Q: What chemical problem does this site on the DH domain-containing protein pose for a minibinder?

A: The site is largely helical and mixes exposed hydrophobic side chains with charged and polar ones. A binder must cover the greasy patches without burying a polar group unpartnered. Every effect on binding described here, like every structure, comes from computation rather than experiment.

Q: The target sequence is: MHMFEVLTSEASYVRSLRVLNEHFLESRELEEVLIIRDRKTLFSNVLRVLEVSESFLMALENRKEESLVFSDICDIIHFHAQHNFPVYIDYVRNQIYQDKTYTSLMKTNVDFATVITRLQESPQCQRLPFMSFLLLPFQRITRIKILIEVRGIMVTVVVVGRCDVDYKGV

The starting binder is: MSEEEKEYYKAFAKDILKQMNVVYKKMEKRGIKPDYSEEEFEEAKKDEELYKKLHRKFLKAALKLSSEELFKVLFA

The predicted pose of the binder on its target:
Amino acid sequence: MHMFEVLTSEASYVRSLRVLNEHFLESRELEEVLIIRDRKTLFSNVLRVLEVSESFLMALENRKEESLVFSDICDIIHFHAQHNFPVYIDYVRNQIYQDKTYTSLMKTNVDFATVITRLQESPQCQRLPFMSFLLLPFQRITRIKILIEVRGIMVTVVVVGRCDVDYKGV
Amino acid sequence: MSEEEKEYYKAFAKDILKQMNVVYKKMEKRGIKPDYSEEEFEEAKKDEELYKKLHRKFLKAALKLSSEELFKVLFA
Repeated sequence: MHMFEVLTSEASYVRSLRVLNEHFLESRELEEVLIIRDRKTLFSNVLRVLEVSESFLMALENRKEESLVFSDICDIIHFHAQHNFPVYIDYVRNQIYQDKTYTSLMKTNVDFATVITRLQESPQCQRLPFMSFLLLPFQRITRIKILIEVRGIMVTVVVVGRCDVDYKGV
Repeated sequence: MSEEEKEYYKAFAKDILKQMNVVYKKMEKRGIKPDYSEEEFEEAKKDEELYKKLHRKFLKAALKLSSEELFKVLFA
């Protein structure tokens, strides 16, 4: 049943990404205090990350409904790694600029600092500061390997960055 | 960038990621509690600060890697 943990943790992660998108990215108050370049750098491709994560979650949920025992998701993980991880790689590569932009804004833009501090106090944020939400994609992609390893499904998905996946030994 | 330099940054990034994973497991095991003692709260704060410092080091190293190399570091 540890594969069920992949499903439940992905659902929790997607819910947190929806908060990031709906409460922060779509905030008019926040948009009004940011120039366009800063907003683009601060949020990066997080909408694409959310889209691919929702697709992965949907595939996991569909597999759960097909079986009384949620036992084998290696094909779903392989597809996710092959097609969706490039989106995460782009996100990670841009995080240094995201961090620099946030740090600069907090020092130099009083209106931004006021708005972001108030927004992150909202109950849906569950006491997580804004930058913790921006860290979630990095944490998710580094943790999914560990979740897979708990069942001994270690295989090629983790070791090889290519299409070739061998499910033997599961 | 030379092959030697690529291998240096890959090894450095992997080492930082290992350190980050150790810190993250501590943070995950601690969880979020409504009744942290002052000592527990300070320990949680120190772990978060260390994690953010390591994350910045990782991101700087990642700038030196191709997307394919970064993929292998994160998943190998």

How does the binder fare with p.Glu48Leu, in helix 2?

A: Computed binding goes up, and this mutant becomes the current lead. Glu48 has no lasting contact with the target, whereas leucine rests against target Pro129, whose nonpolar ring plausibly suits it better. The binder's Ile32 also gains contact with target Gln126, while its Phe41 and the backbone of its Tyr36 engage target Arg127.

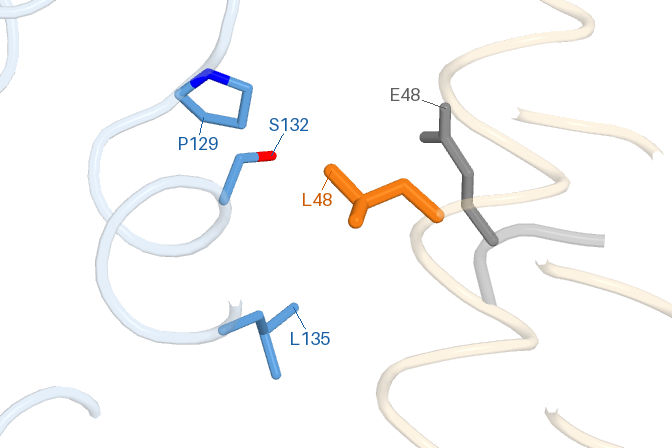
The p.Glu48Leu swap near target Pro129, Ser132 and Leu135, with the old side chain gray, the new one orange and target residues blue. Here and below, any dashes link polar atoms that lie close in one sampled model; the text counts only contacts that most of the models share.

Q: What about p.Met20Ser/p.Asn21Thr/p.Ile32Tyr?

A: It underperforms the current lead in silico. In helix 1, Met20 lies against target Phe138, which little serine hardly reaches, although Thr21 gains contact with target Ile146. Loop residue Ile32 fits against target Gln126 and Leu128, while tyrosine only grazes Gln126. Lost hydrophobic cover is a likely cause, but no swap is isolated.

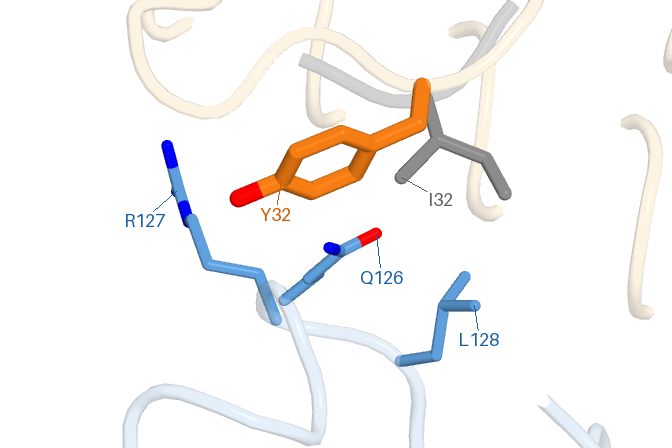
The p.Ile32Tyr swap beside target Gln126, Arg127 and Leu128.

Q: And p.Leu48Gln?

A: This is expected to reduce affinity. Glutamine gives up target Pro129 and merely brushes target Ser132, and the binder's Tyr36 and Leu74 lose contacts too. Since both glutamate and glutamine trail leucine, the position appears to favor a nonpolar side chain, beyond simply lacking a charge.

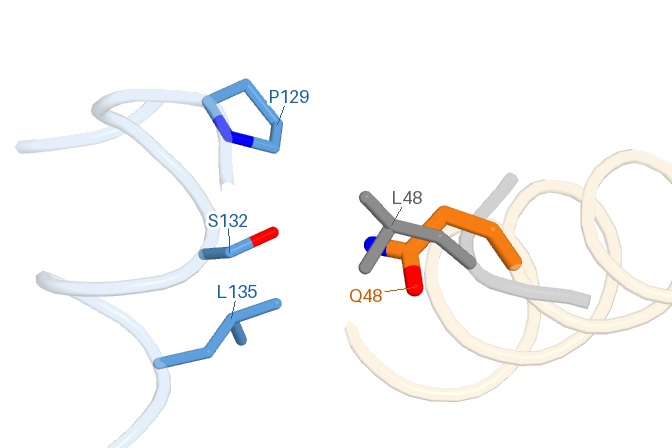
The p.Leu48Gln swap near target Pro129, Ser132 and Leu135.

Q: What does p.Glu28Gln/p.Phe41Tyr/p.Leu63Ile do?

A: Computed binding stays about level, so the lead stands. In helix 1, Gln28 trades glutamate's salt bridge with target Arg143 for a hydrogen bond. In helix 2, Tyr41 leans on target Arg127 as phenylalanine does, while Ile63 meets target Ile96 more loosely than leucine. These conservative swaps seem tolerable together.

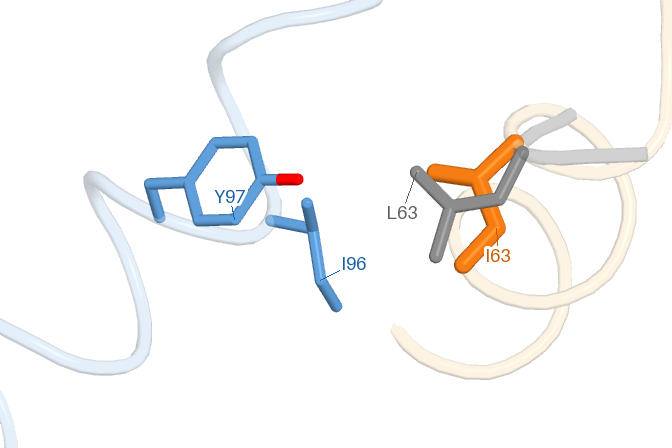
The p.Leu63Ile swap near target Ile96 and Tyr97.

Q: How about p.Asn21Lys/p.Pro34Ala/p.Leu48Pro?

A: It is predicted to impair binding severely. All three positions lose hold of the target: Asn21's light touch on Thr142 and Ile146, Pro34's backbone hydrogen bond to Arg127, and Leu48's contact with Pro129. The pose shifts, and the binder's Leu17, Tyr24 and Glu28 lose contacts as other residues find new ones. Proline lacks a backbone NH and may distort helix 2, though its share is uncertain.

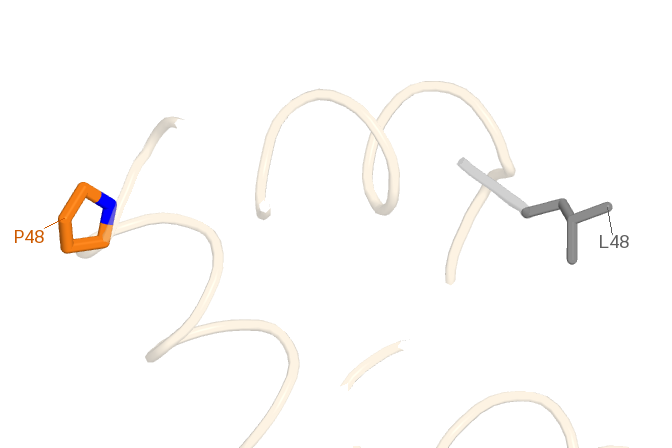
The p.Leu48Pro swap, with the old binder laid onto the new pose and no target residue close enough to draw.

Q: What follows from p.Asp35Leu/p.Leu59Ala/p.Leu63Met?

A: Computed binding goes down. Loop position 35 stays clear of the target either way, and Met63 keeps leucine's contact with target Ile96. Leu59, in helix 2, spans target Gln95 and Ile96, but alanine reaches only the latter. That lost bulk is a reasonable suspect, though the swaps come together.

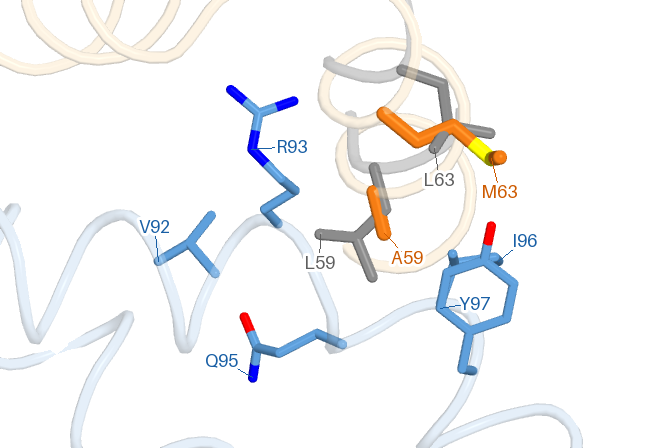
The p.Leu59Ala and p.Leu63Met swaps near target Val92, Arg93, Gln95, Ile96 and Tyr97.

Q: And p.Leu70Met/p.Leu74Ile/p.Phe75Leu, in helix 3?

A: Predicted affinity is essentially unchanged. Met70 keeps target Arg93 and exchanges target Ile89 for Val92. Ile74 moves from target Val92 and Phe138 to Ile141, and Leu75 still meets target Phe85. This greasy surface seems to accept several hydrophobic shapes.

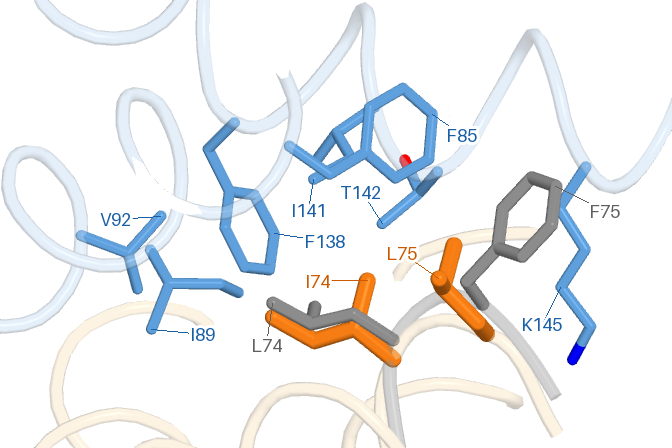
The p.Phe75Leu and p.Leu74Ile swaps amid target Phe85, Ile89, Val92, Phe138, Ile141, Thr142 and Lys145.

Q: What happens with p.His55Phe/p.Arg56Tyr/p.Leu59Phe?

A: It underperforms badly in silico, and no reliable binding arrangement emerges. In the lead's helix 2, His55 hydrogen-bonds to target Gln95 and nestles against target Leu135 and Phe138, Arg56 forms a salt bridge with target Asp99, and Leu59 covers target Gln95 and Ile96. The aromatic replacements may crowd this face and forfeit its polar pairings, but there are no trustworthy new contacts to confirm that.

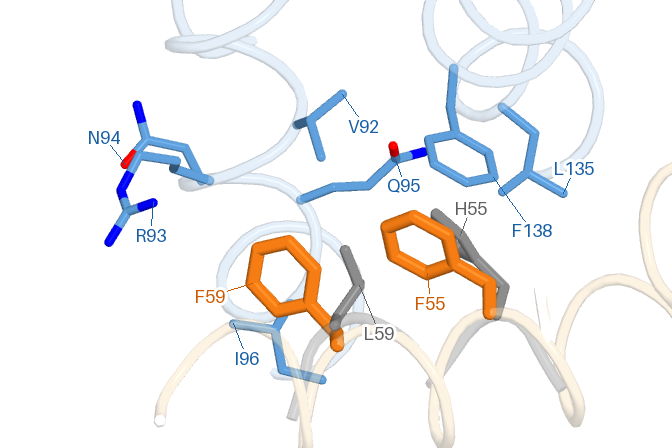
The p.His55Phe and p.Leu59Phe swaps with target Val92, Arg93, Asn94, Gln95, Ile96, Leu135 and Phe138.

Q: How does p.Tyr24Gly/p.Met27Phe/p.Ser67Thr compare?

A: It is expected to reduce affinity. Tyr24, in helix 1, lies across target Gln139 and Arg143; glycine loses both and is also a poor helix former. Phe27 and Thr67 remain as peripheral as their predecessors, and the binder's Lys25 comes near the like charge of target Arg143. Losing the ring probably matters most, though it is not tested alone.

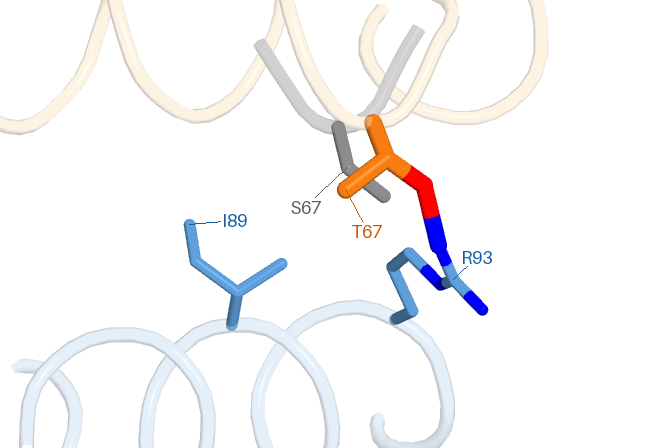
The p.Ser67Thr swap near target Ile89 and Arg93.

Q: What about p.Phe71Leu/p.Phe75Leu/p.Ala76Gln?

A: This mutant outperforms the current lead in silico and replaces it, carrying Leu48 along. In helix 3, Leu71 keeps contact with target Phe85 and Ile89, and Leu75 with target Phe85. Terminal Gln76, like alanine, only skims target Lys145. The gains lie elsewhere: the binder's Ser66 backbone and Ser67 hydrogen-bond to target Arg93, and its Lys52 meets target Met131. Smaller side chains may let the helix settle differently, but no single swap earns the credit.

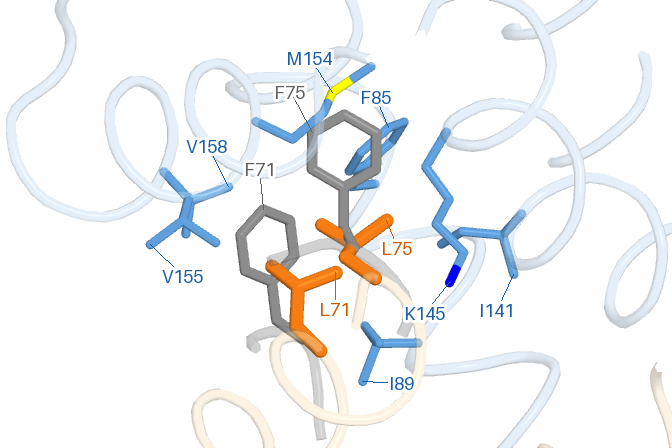
The p.Phe75Leu and p.Phe71Leu swaps near target Phe85, Ile89, Ile141, Lys145, Met154, Val155 and Val158.

Q: What does p.Tyr36Trp do?

A: Computed binding holds steady. In this loop, Tyr36 only grazes target Arg127, while the backbones of Trp36 and the binder's Pro34 hydrogen-bond to it. Those bonds do not use the larger ring, and they bring no clear benefit.

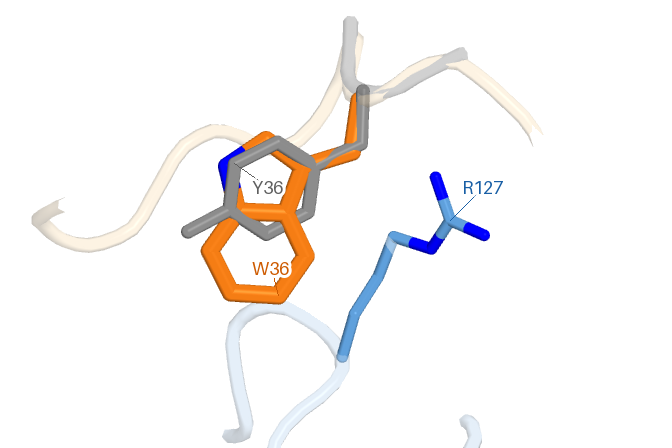
The p.Tyr36Trp swap beside target Arg127.

Q: And p.Ser67Asp?

A: It performs much like the lead in silico. At the start of helix 3, serine's hydrogen bond to target Arg93 becomes a salt bridge, and aspartate also touches target Ile89. The cost of stripping water from a charge may offset the stronger attraction.

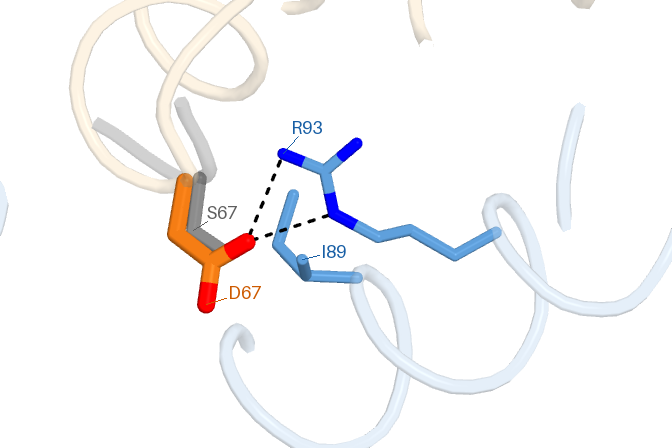
The p.Ser67Asp swap beside target Ile89 and Arg93.

Q: How does p.Lys72Glu fare?

A: No real change in affinity is predicted. Lys72, in helix 3, just skims target Val159, and glutamate makes no lasting contact, while the backbone of the binder's Gln76 picks up target Lys145. The position is probably too exposed for a charge reversal to count.

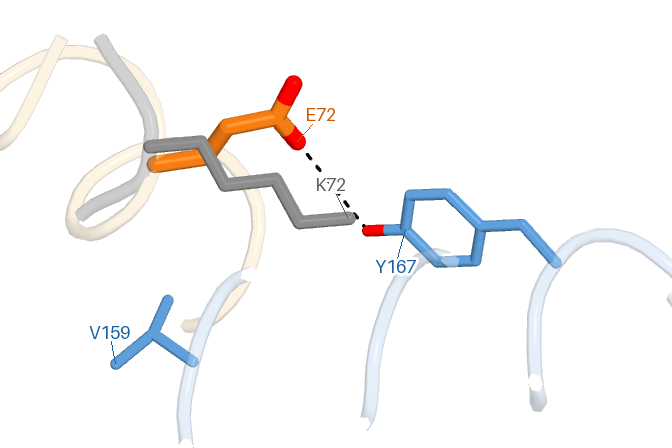
The p.Lys72Glu swap near target Val159 and Tyr167.

Q: What about p.Lys52Leu?

A: Computed binding is about the same. In helix 2, leucine keeps lysine's contact with target Met131 and adds target Leu135. Lysine's hydrocarbon stem may already supply much of the nonpolar contact this spot can use.

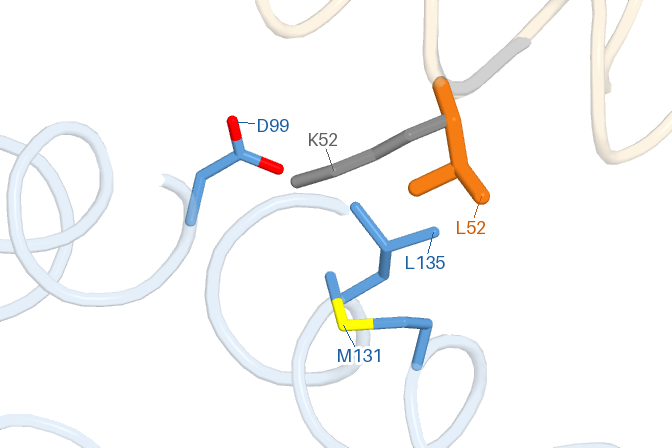
The p.Lys52Leu swap near target Asp99, Met131 and Leu135.

Q: What comes of p.His55Met/p.Arg56Gly/p.Ser66Gln?

A: Computed binding goes down sharply. Met55 retains target Phe138 but loses target Leu135 and the hydrogen bond to target Gln95. Gly56 cannot pair with target Asp99, and Gln66, in a loop, loses the backbone bond to target Arg93. The binder's Ile32, Phe41 and Leu48 also let go of the target's loop. Both mutants replacing His55 and Arg56 fare very poorly, suggesting that the pair anchors the interface, though each includes another swap.

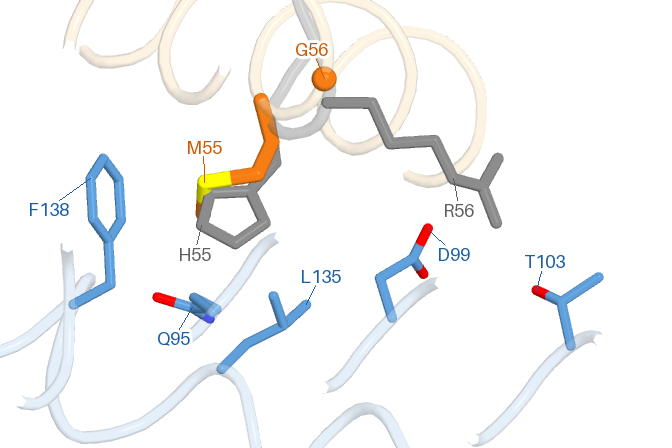
The p.His55Met and p.Arg56Gly swaps near target Gln95, Asp99, Thr103, Leu135 and Phe138.

Q: And p.Tyr51Asn?

A: It is predicted to impair binding. Tyr51, in helix 2, lies against target Leu135 and Gln139, which the shorter asparagine scarcely reaches, and the binder's Lys52 slips off target Met131. This lone swap suggests that the spot needs a broad side chain with reach.

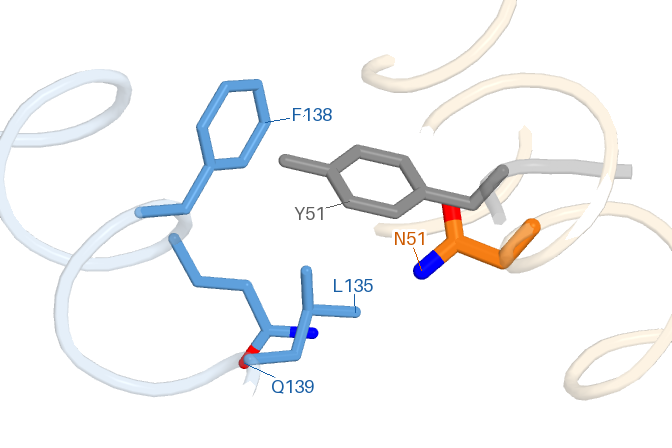
The p.Tyr51Asn swap near target Leu135, Phe138 and Gln139.

Q: How about p.Leu17Ile?

A: Expected affinity hardly moves. In helix 1, isoleucine drops leucine's contact with target Thr142 but keeps target Phe138. Covering that ring appears to matter more than the exact branching.

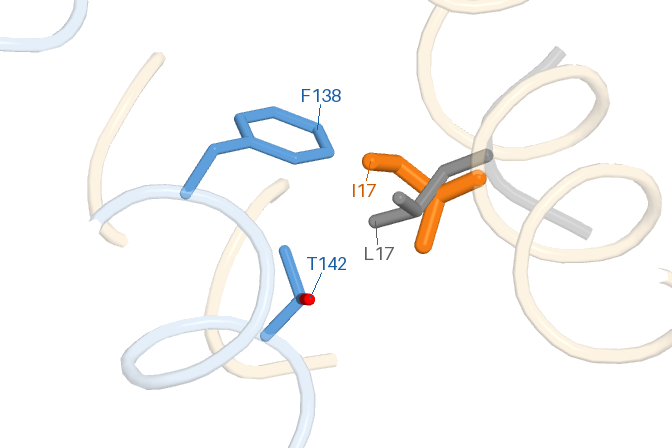
The p.Leu17Ile swap beside target Phe138 and Thr142.

Q: What does p.Leu65Gln do?

A: It is on a par with the lead in silico. This loop residue hydrogen-bonds to target Arg93 through its backbone, which glutamine does equally well. The binder's Leu63 and Gln76 gain contacts without a clear payoff.

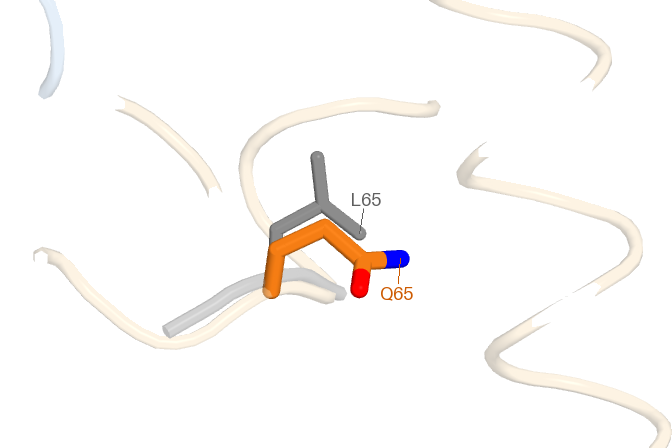
The p.Leu65Gln swap, with no target residue close enough to draw.

Q: Which design comes out best overall?

A: The one carrying p.Glu48Leu/p.Phe71Leu/p.Phe75Leu/p.Ala76Gln. It has a confidently modelled interface and outperforms the starting binder in silico.

Its sequence is: MSEEEKEYYKAFAKDILKQMNVVYKKMEKRGIKPDYSEEEFEEAKKDLELYKKLHRKFLKAALKLSSEELLKVLLQ

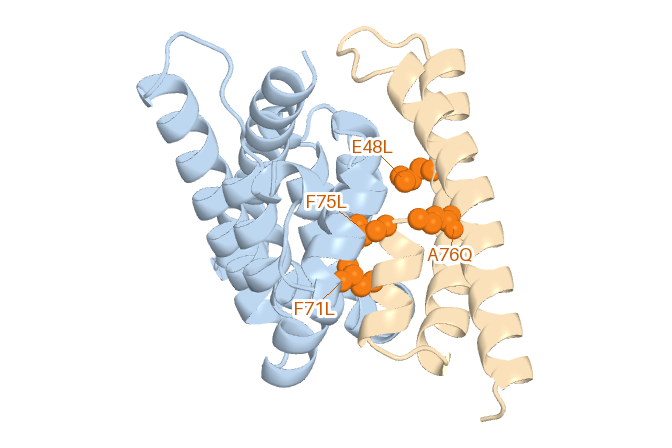
The whole final complex, with the target pale blue, the binder pale orange and side chains that differ from the start as orange spheres.

Q: So what does this target want from a binder?

A: The predictions favor hydrophobic cover held in place by polar pairings. On helix 2, they favor leucine at 48 against target Pro129 and a large ring at 51 against target Leu135 and Gln139, the two preferences that single swaps support. Grouped swaps suggest keeping His55 for target Gln95, Arg56 for target Asp99 and Leu59 for target Ile96.

In the best model, the binder's Leu17, Met20, Phe58 and Leu74 surround target Phe138, its Tyr24 and Glu28 engage target Arg143, and its Ile32 and Phe41 rest on the target's loop. Leucines at binder positions 70, 71 and 75 cover the patch around target Phe85 and Ile89. Target Arg93 is met by the binder's backbone at 65 and 66 and a small polar side chain at 67.

The predictions disfavor polar residues at 48 and shrinking Tyr51. Less certainly, they warn against trimming Met20, Tyr24 or Leu59, putting proline or glycine in the contact helices, and loading positions 55, 56 and 59 with bulky aromatics. Binder positions 36, 52, 65 and 72 tolerate the swaps tried, and an added contact does not by itself mean better predicted binding.